# Fitting a minibinder to a single-stranded DNA-binding protein

The binder covers a patch of strands and loops on a single-stranded DNA-binding protein from Chryseobacterium. Isoleucine, leucine, valine and methionine side chains lie exposed there, among positively charged lysines and arginines.

Target sequence: MVKPELTFICKIKEIFDLEVFSSGVKKRSINAMVLHRRKVEIFEISFYNKYVTEVDKLNKTGIFKIECIIRSEVFEDKKTEKNTYFTHIIGLTTIKIGNT

Starting binder, a helical protein of 94 residues: MSAIEEIMKDLKKVVKGDSPEFLKRYAKDDDDDNEEFEEFYKAIEKAMKKLGLKDPDVESAFFLLILIYLMSEDEEEKKEALKEMEEILEENNQ

Modelled complex:
């Protein structure tokens, strides 16, 4: 059971098309304007596999509550022998605020 | 004048100097100790309390819309934010 680690209240700025990788992994991303620390920040949120259908509930109109987890990826740069770290925000659930 | 227009008018009174330049500084500056930014934030909180929003998620949604309306340079984005704020108030007061 995947337990959410953070929750965003956001307005959707962009919704990207479904990607299907050769591995069979499905991905669908959004750019969301998020209320974060009393400010508006834009975060990319990616939905994978069975969670891609949660993007179908989203629209550029409306405000949404998105429950997420955070994942880290590390890549070693063979030339410098230094690690490069990326932080990914993975969407799990979407709920429209106001329930119109 | 709508309740939302009254709120925006009250918020603009708190902003010193050139409102667009203040809002750009607020959006980008991470200085948590800035007294002007704290005053602006408190003015938003005070204005929102007058609306009687009961659900914290709805309060956060409204806060986000206020900031988008004030800070966006896209007139369509601003118009949509205002419309969505009106919809939230209509639903909350039913």
């Amino acid at each position: 059971m995947v337990k959410p680690e953070l929750t965003f209240i956001c307005k959707i700025k962009e919704i990207f098309d479904l990607e299907v990788f050769s591995s069979g992994v499905k991905k669908r991303s959004i750019n969301a304007m998020v209320l974060h620390r009393r400010k508006v920040e834009i975060f990319e949120i990616s939905f994978y596999n069975k969670y891609v259908t949660e993007v179908d509930k989203l629209n550029k109109t409306g405000i949404f509550k998105i429950e997420c987890i955070i994942r880290s990826e590390v890549f070693e740069d063979k030339k410098t022998e230094k690690n490069t770290y990326f932080t990914h925000i993975i969407g799990l659930t979407t709920i429209k605020i106001g329930n119109t | 004048m709508s309740a939302i227009e009254e709120i925006m008018k009250d918020l603009k009174k708190v902003v010193k100097g050139d409102s667009p330049e203040f809002l750009k500084r607020y959006a980008k500056d991470d200085d948590d100790d800035n007294e002007e930014f704290e005053e602006f934030y408190k003015a938003i909180e005070k204005a929102m309390k007058k609306l009687g929003l009961k659900d914290p998620d709805v309060e956060s949604a409204f806060f986000l819309l206020i900031l988008i309306y004030l800070m966006s340079e896209d007139e369509e984005e601003k118009k949509e934010a205002l419309k969505e704020m009106e919809e939230i108030l209509e639903e909350n007061n039913q």

All structures and binding outcomes here come from computation, not measurement. Each candidate is compared with the parent sequence, the best design up to that point. Substituted residues always belong to the binder, and their partners are marked as the target's.

## Around the target's basic loop

The first candidate puts glutamate in place of Tyr26, glutamate in place of Asp32 and isoleucine in place of Glu77. Tyr26, in helix 2, hydrogen-bonds with target Arg38 and Lys39. Asp32, in a loop, forms a salt bridge with target Arg37, while Glu77, in helix 5, pairs with target Lys13 and touches target Met33.

Predicted affinity falls sharply, and no reliable bound arrangement emerges. Losing the tyrosine is a plausible cause, since glutamate has neither its ring nor its reach, but the substitutions cannot be separated.

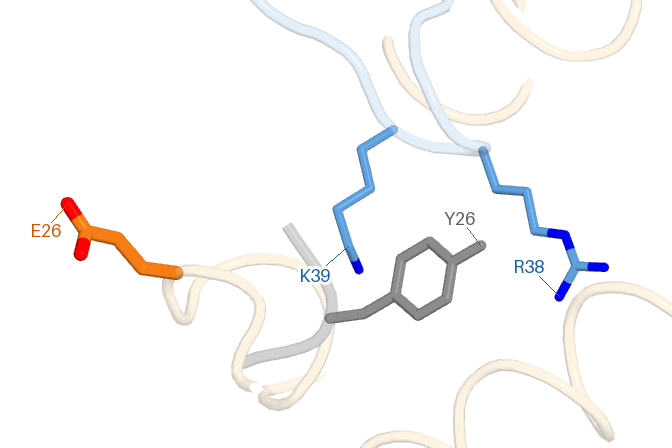
Glutamate in place of Tyr26, laid onto the parent's pose near target Arg38 and Lys39, with the old side chain gray, the new one orange and target residues blue. Dashes in these pictures mark polar contacts in a single prediction; the description keeps to bonds found in a majority of the models.

Next come leucine in place of Asp32, glutamine in place of Glu38 in helix 3, and glutamine in place of Glu80 in helix 5. Asp32 and Glu38 pair with target Arg37 and Arg38 respectively, and Glu80 hydrogen-bonds to target Thr61.

Computed binding is essentially unchanged, and the parent sequence stays. Leu32 rests against target Arg37, while the glutamines make little or no contact. The binder's Glu45 now pairs with target Arg38, which may compensate for losing Glu38.

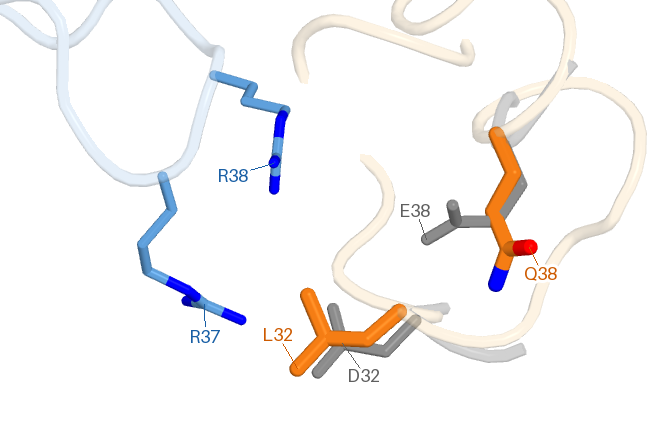
Leucine in place of Asp32 and glutamine in place of Glu38, beside target Arg37 and Arg38.

## Helices 4 and 5 along the strands

In helix 4, Ser60 lies against target Ile9 and Ala61 against target Ile63; in helix 5, Glu91 touches target Thr100. This candidate has asparagine in place of Ser60, lysine in place of Ala61 and arginine in place of Glu91.

The combination is predicted to destabilize the complex severely, and the binder cannot be placed with confidence. A long, charged lysine probably fits poorly where alanine meets a nonpolar side chain.

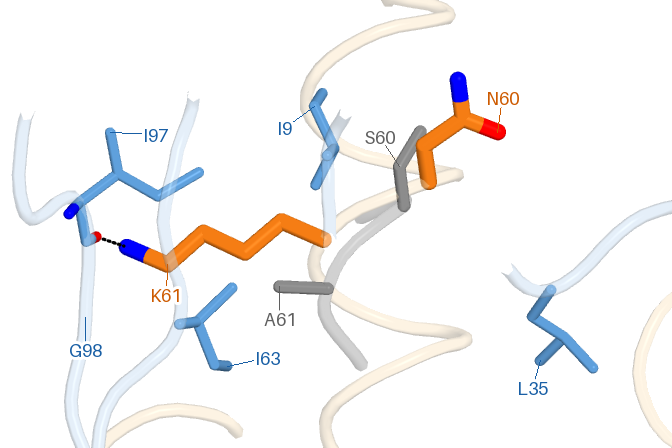
Lysine in place of Ala61 and asparagine in place of Ser60, near target Ile9 and Ile63.

Asp57, in helix 4, forms a salt bridge with target Lys65. Arginine takes its place, alongside tyrosine in place of Glu77 and leucine in place of Glu80, the partners of target Lys13 and Thr61.

Computed binding goes down steeply, with no dependable model of the complex. Removing these acids and setting a positive charge near a lysine likely spoils the electrostatic match.

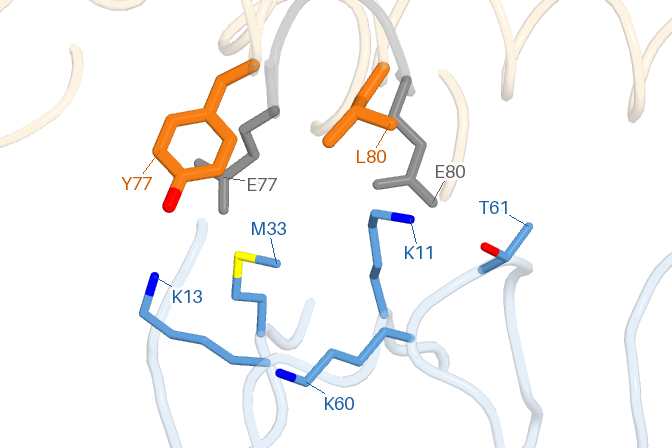
Tyrosine in place of Glu77 and leucine in place of Glu80, laid onto the parent's pose near target Lys13, Met33 and Thr61.

Glu84, in helix 5, pairs with target Lys11 and hydrogen-bonds to the backbone of target Gly62. Phenylalanine in its place comes with leucine in place of loop residue Asp29, whose backbone bonds to target Lys39, and aspartate in place of Glu91, beside target Thr100.

This candidate is far inferior by the score. Phe84 lies against target Gly62 and Ile63 without glutamate's polar bonds. Leu29 and Asp91 only graze the target, and the binder's Tyr26 loses its backbone bond to target Lys39. The new packing apparently cannot offset the other changes.

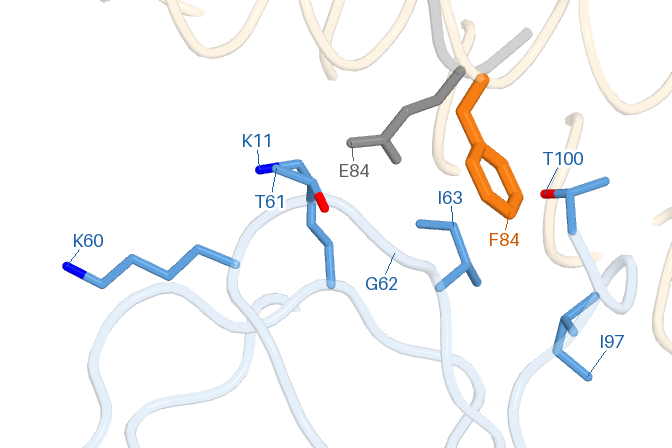
Phenylalanine in place of Glu84, with target Lys11, Gly62 and Ile63.

## The charged rim

Glutamine in place of Asp32, tyrosine in place of Glu38 and glutamine in place of Asp57 neutralize the partners of target Arg37, Arg38 and Lys65.

Together they are predicted to impair binding greatly, leaving the binder's position uncertain. Since positions 32 and 38 lose their charges harmlessly in an earlier candidate, suspicion falls on the loss of Asp57 or the bulk of the tyrosine.

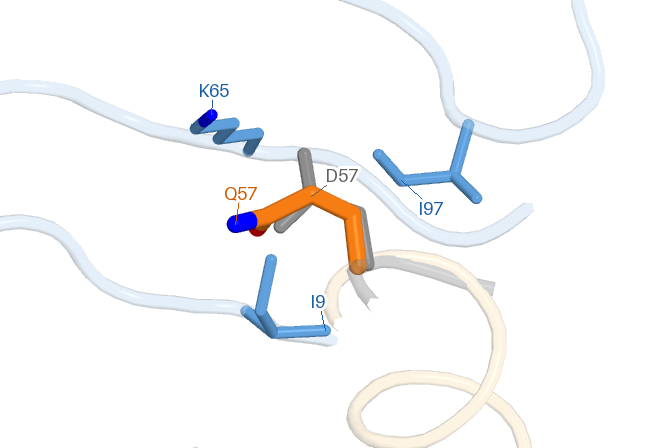
Glutamine in place of Asp57, laid onto the parent's pose near target Ile9, Lys65 and Ile97.

Another candidate carries serine in place of Asp29, glutamine in place of Glu80 and proline in place of Glu91. The original residues contact target Lys39, Thr61 and Thr100, respectively.

Predicted affinity holds about level, and nothing is carried forward. All these contacts weaken or vanish, and the binder's Glu77 also disengages from target Lys13 and Met33. This suggests that some polar contacts add little, perhaps because water serves those groups nearly as well.

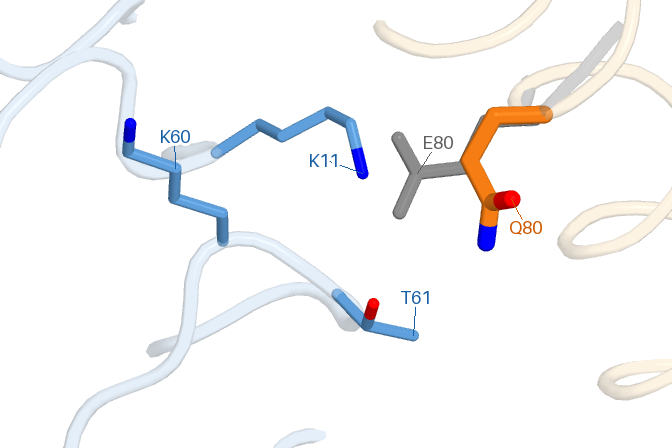
Glutamine in place of Glu80, near target Lys11 and Thr61.

Now consider glutamate in place of Asp29, phenylalanine in place of Asp57 and tyrosine in place of Phe63. The aspartates engage target Lys39 and Lys65, and Phe63, in helix 4, covers target Leu35.

Predicted affinity falls a long way. Yet Glu29 keeps the backbone bond, Phe57 touches target Ile9 and Lys65, and Tyr63 reaches target Leu35 and Arg38. The clear loss is the salt bridge to target Lys65, suggesting that packing cannot replace it, although the added tyrosine hydroxyl may also cost something.

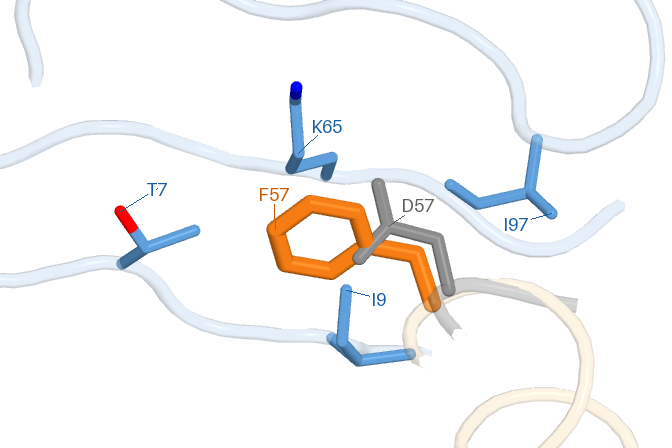
Phenylalanine in place of Asp57, with target Ile9 and Lys65.

Asparagine in place of Asp29, glutamate in place of Asp32 and alanine in place of Glu84 alter the partners of target Lys39, Arg37 and Lys11.

Computed binding scarcely moves, so the parent sequence is retained. Glu32 preserves its salt bridge, Asn29 and Ala84 make only faint contact, and the binder's Leu64 extends to target Met33 and Val34. Glu84's polar bonds thus look dispensable here, and the earlier drop with Phe84 may reflect its bulk or its companion substitutions.

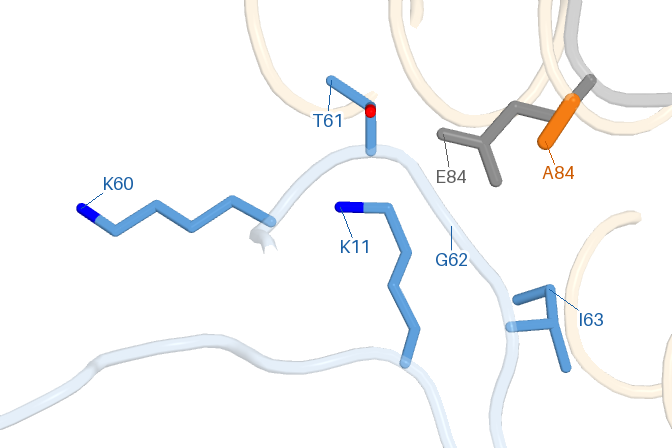
Alanine in place of Glu84, near target Lys11, Thr61 and Gly62.

## The nonpolar center and its borders

Leu64, in helix 4, nestles among target Cys10, Leu35 and Val40. Tyrosine in its place is combined with phenylalanine in place of Asp57 and valine in place of Glu77, the acids facing target Lys65 and Lys13.

The set is predicted to destabilize the complex markedly, and no convincing binding mode is found. Tyrosine may be too large and polar for this site, but the missing acids could also account for the result.

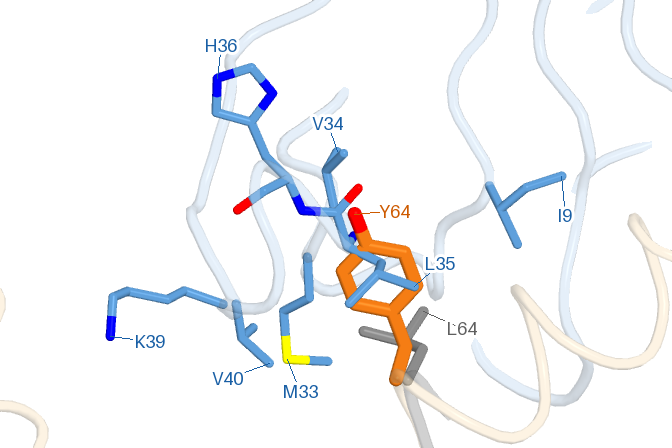
Tyrosine in place of Leu64, laid onto the parent's pose near target Leu35 and Val40.

Ala27, in helix 2, only brushes target Lys39, and Tyr41, in helix 3, leans on target Arg38. This candidate has glutamine in place of Ala27, proline in place of Tyr41 and glutamine in place of Glu80, the partner of target Thr61.

It is predicted to improve binding and becomes the parent sequence, with all three substitutions. Gln27 lies along target Lys39 and hydrogen-bonds to the backbone of target Val40. Pro41 still touches target Arg38, now joined by the binder's Phe63, and the binder's Met71 meets target Val40 while its Glu77 disengages. Since Gln80 also appears in neutral candidates, the gain probably comes from position 27, position 41 or both.

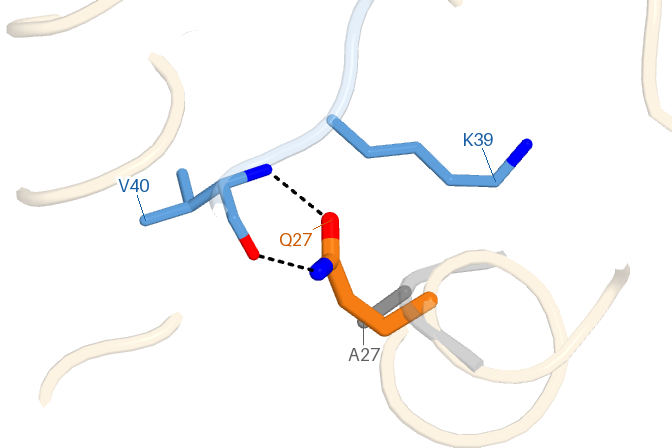
Glutamine in place of Ala27, beside target Lys39 and Val40.

The new parent sequence receives tyrosine in place of Asp57, isoleucine in place of Leu64 and tryptophan in place of Glu77. Asp57 still pairs with target Lys65, Leu64 sits against target Cys10, Leu35 and Val40, and Glu77 just grazes target Met33.

By the score the candidate is much inferior, and its placement is unreliable. Isoleucine branches closer to the backbone than leucine and may fit less well, but the lost Asp57 salt bridge is again a suspect.

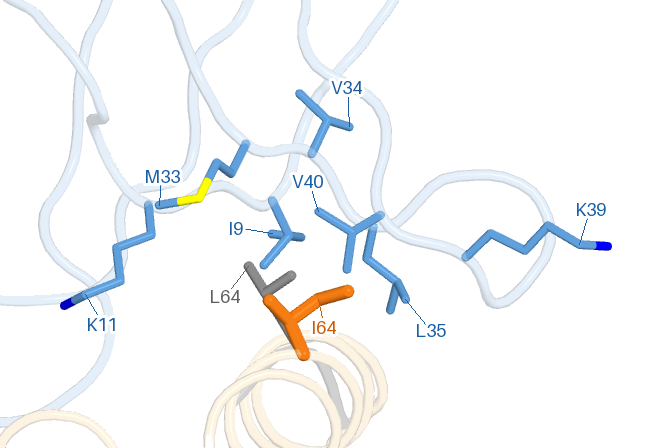
Isoleucine in place of Leu64, laid onto the parent's pose near target Met33, Leu35 and Val40.

Phenylalanine in place of Asp30 changes a loop residue hardly in reach of target Arg37. With it come proline in place of Glu38 and asparagine in place of Asp57, the partners of target Arg38 and Lys65.

Computed binding goes down heavily, without a well-defined complex. Asparagine has nearly the shape of aspartate, which hints that charge matters at position 57, though proline could equally be distorting helix 3.

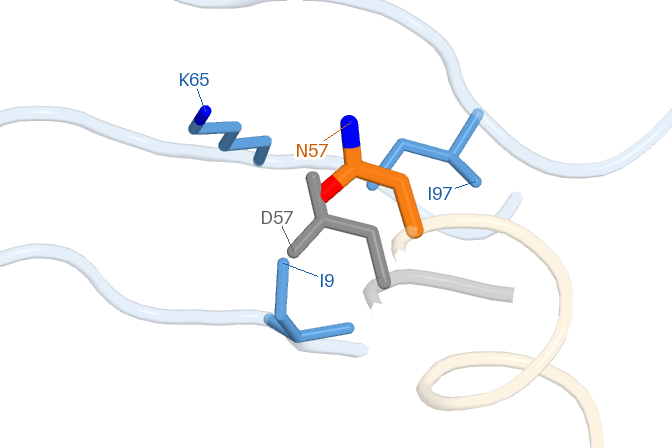
Asparagine in place of Asp57, laid onto the parent's pose near target Ile9 and Lys65.

Arginine in place of Gln27, which bonds to the backbone of target Val40, is joined by isoleucine in place of Val58 and glutamine in place of Ser60. In helix 4, Val58 skims target Ile97 and Ser60 touches target Ile9.

Predicted affinity falls. Gln60 reaches target Ile9 and Leu35 and Ile58 remains peripheral, but Arg27 loses the hydrogen bond and the binder's Met71 leaves target Val40. Losing that bond and bringing a positive charge near target Lys39 are likely contributors.

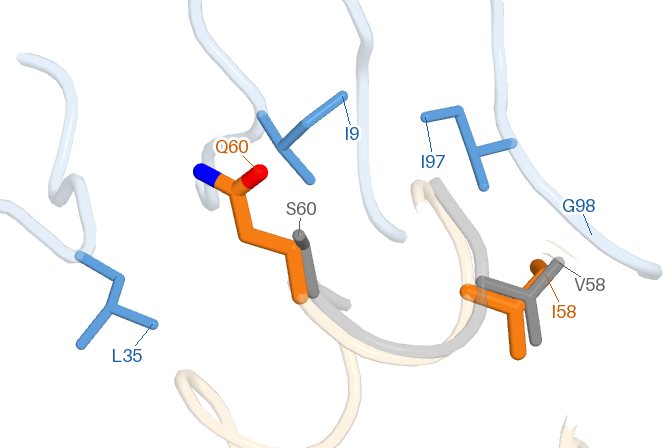
Glutamine in place of Ser60 and isoleucine in place of Val58, near target Ile9, Leu35 and Ile97.

## Where the basic loop meets the strands

Tyr26 bonds to the backbone of target Arg38, Glu38 pairs with that arginine's side chain, and Leu65, in helix 4, touches target Ile63. The candidate has aspartate in place of Tyr26, asparagine in place of Glu38 and methionine in place of Leu65.

These are predicted to impair binding severely. Met65 contacts target Lys11 and Ile63, but Asp26 and Asn38 make no lasting contact, and the binder's Gln27, Asp29 and Asp32 lose their polar bonds. Its Glu45 again takes over target Arg38, so the likelier cause is the loss of Tyr26, which may position its neighbors.

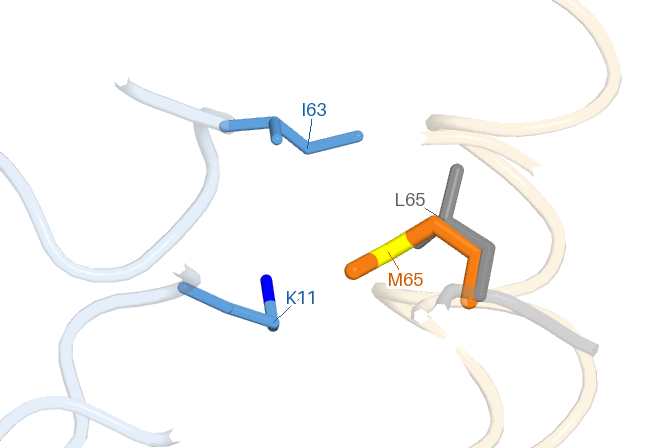
Methionine in place of Leu65, with target Lys11 and Ile63.

Next are lysine in place of Glu38, glutamine in place of Ala61 and alanine in place of Phe63. Glu38 pairs with target Arg38, Ala61 meets target Ile63, and Phe63 spans target Leu35 and Arg38.

A large fall in predicted affinity follows, with no trustworthy docked structure. Repulsion at position 38, crowding at 61 and a cavity at 63 are all reasonable explanations.

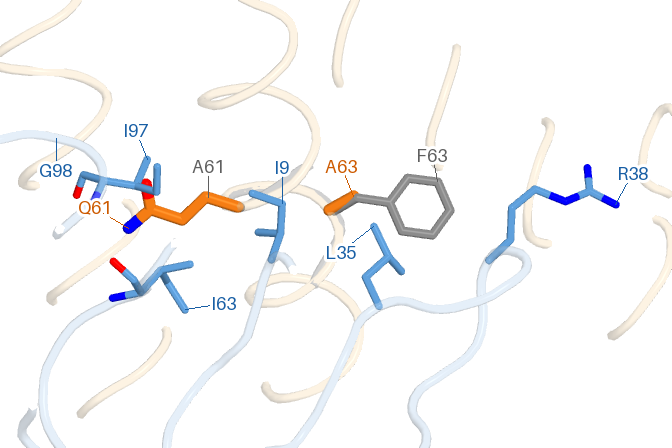
Alanine in place of Phe63 and glutamine in place of Ala61, laid onto the parent's pose near target Leu35, Arg38 and Ile63.

The binder's loops receive leucine in place of Asp18, serine in place of Asp29 and glutamine in place of Asp32. Asp18 has no regular target partner, Asp29 bonds through its backbone to target Lys39, and Asp32 pairs with target Arg37.

Computed binding goes up, and all three substitutions enter the parent sequence. Ser29 keeps the backbone bond and adds a hydrogen bond to target Lys39, Gln32 gives up the salt bridge, and Leu18 stays out of contact. The binder's Glu77 regains target Lys13 and Met33 as its Met71 leaves target Val40. The serine's bond may help, but it is absent from the earlier Ser29 candidate, so it seems to depend on the surrounding sequence.

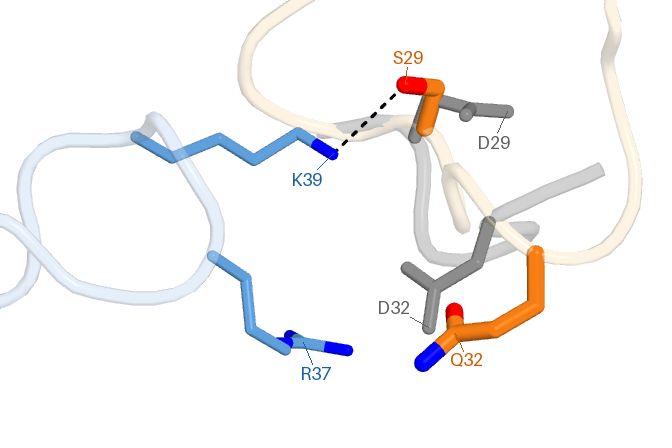
Serine in place of Asp29 and glutamine in place of Asp32, beside target Arg37 and Lys39.

Ile68, in helix 4, rests on target Lys11 and Met33. Valine in its place accompanies methionine in place of Phe63, which covers target Leu35 and Arg38, and tyrosine in place of Gln32, which grazes target Arg37.

The candidate is predicted to destabilize the complex and is set aside. Tyr32 remains marginal and Met63 keeps the same partners, but Val68 hardly reaches target Met33 and Val40. A shorter side chain at 68 and the missing ring at 63 probably loosen the packing.

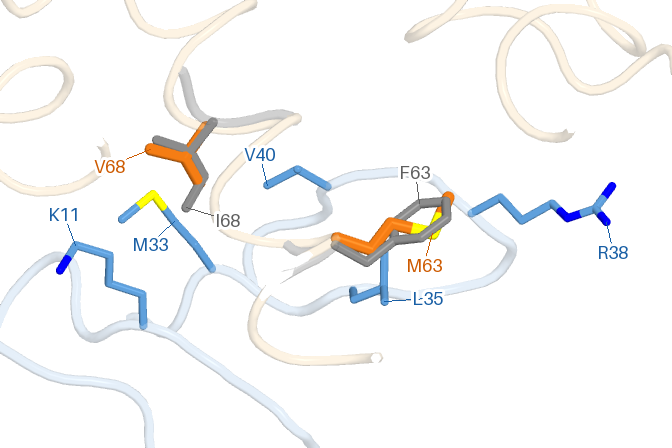
Methionine in place of Phe63 and valine in place of Ile68, with target Lys11, Met33, Leu35 and Arg38.

## The whole interface

The best design carries Leu18, Gln27, Ser29, Gln32, Pro41 and Gln80. It is superior to the starting binder by the score, and its interface is predicted with confidence.

Final sequence: MSAIEEIMKDLKKVVKGLSPEFLKRYQKSDDQDNEEFEEFPKAIEKAMKKLGLKDPDVESAFFLLILIYLMSEDEEEKKQALKEMEEILEENNQ

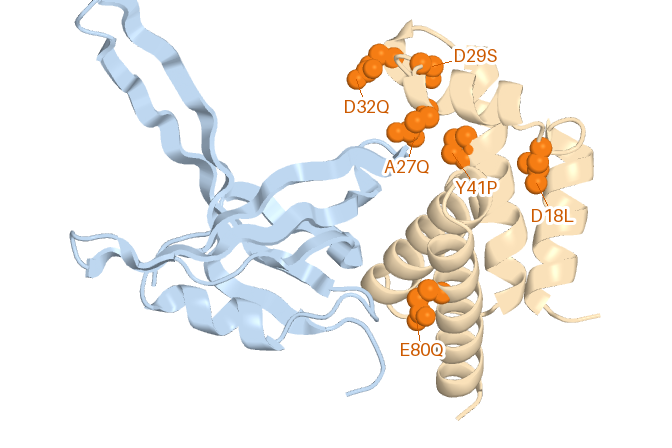
The final complex, with the target pale blue, the binder pale orange and side chains that differ from the start as orange spheres.

The predictions favor a nonpolar face on helix 4: binder Phe63, Leu64, Leu65, Leu67 and Ile68 cover target Met33, Leu35, Val40 and Ile63, with small residues at binder positions 60 and 61. They also favor aspartate at 57, opposite target Lys65. Every candidate replacing it fares far worse, although none changes it alone.

Along target Arg38 to Val40, the preferred binder offers hydrogen bonds from tyrosine at 26, glutamine at 27 and serine at 29, plus an acid within reach of the arginine. Charge appears optional at binder positions 29, 32, 80, 84 and 91. Glutamate at 77 is less certain, since its contacts come and go, yet every candidate replacing it does badly. The predictions argue against positive charges facing the target's lysines and arginines, bulky side chains at binder positions 61 and 64, and smaller ones at 63 and 68.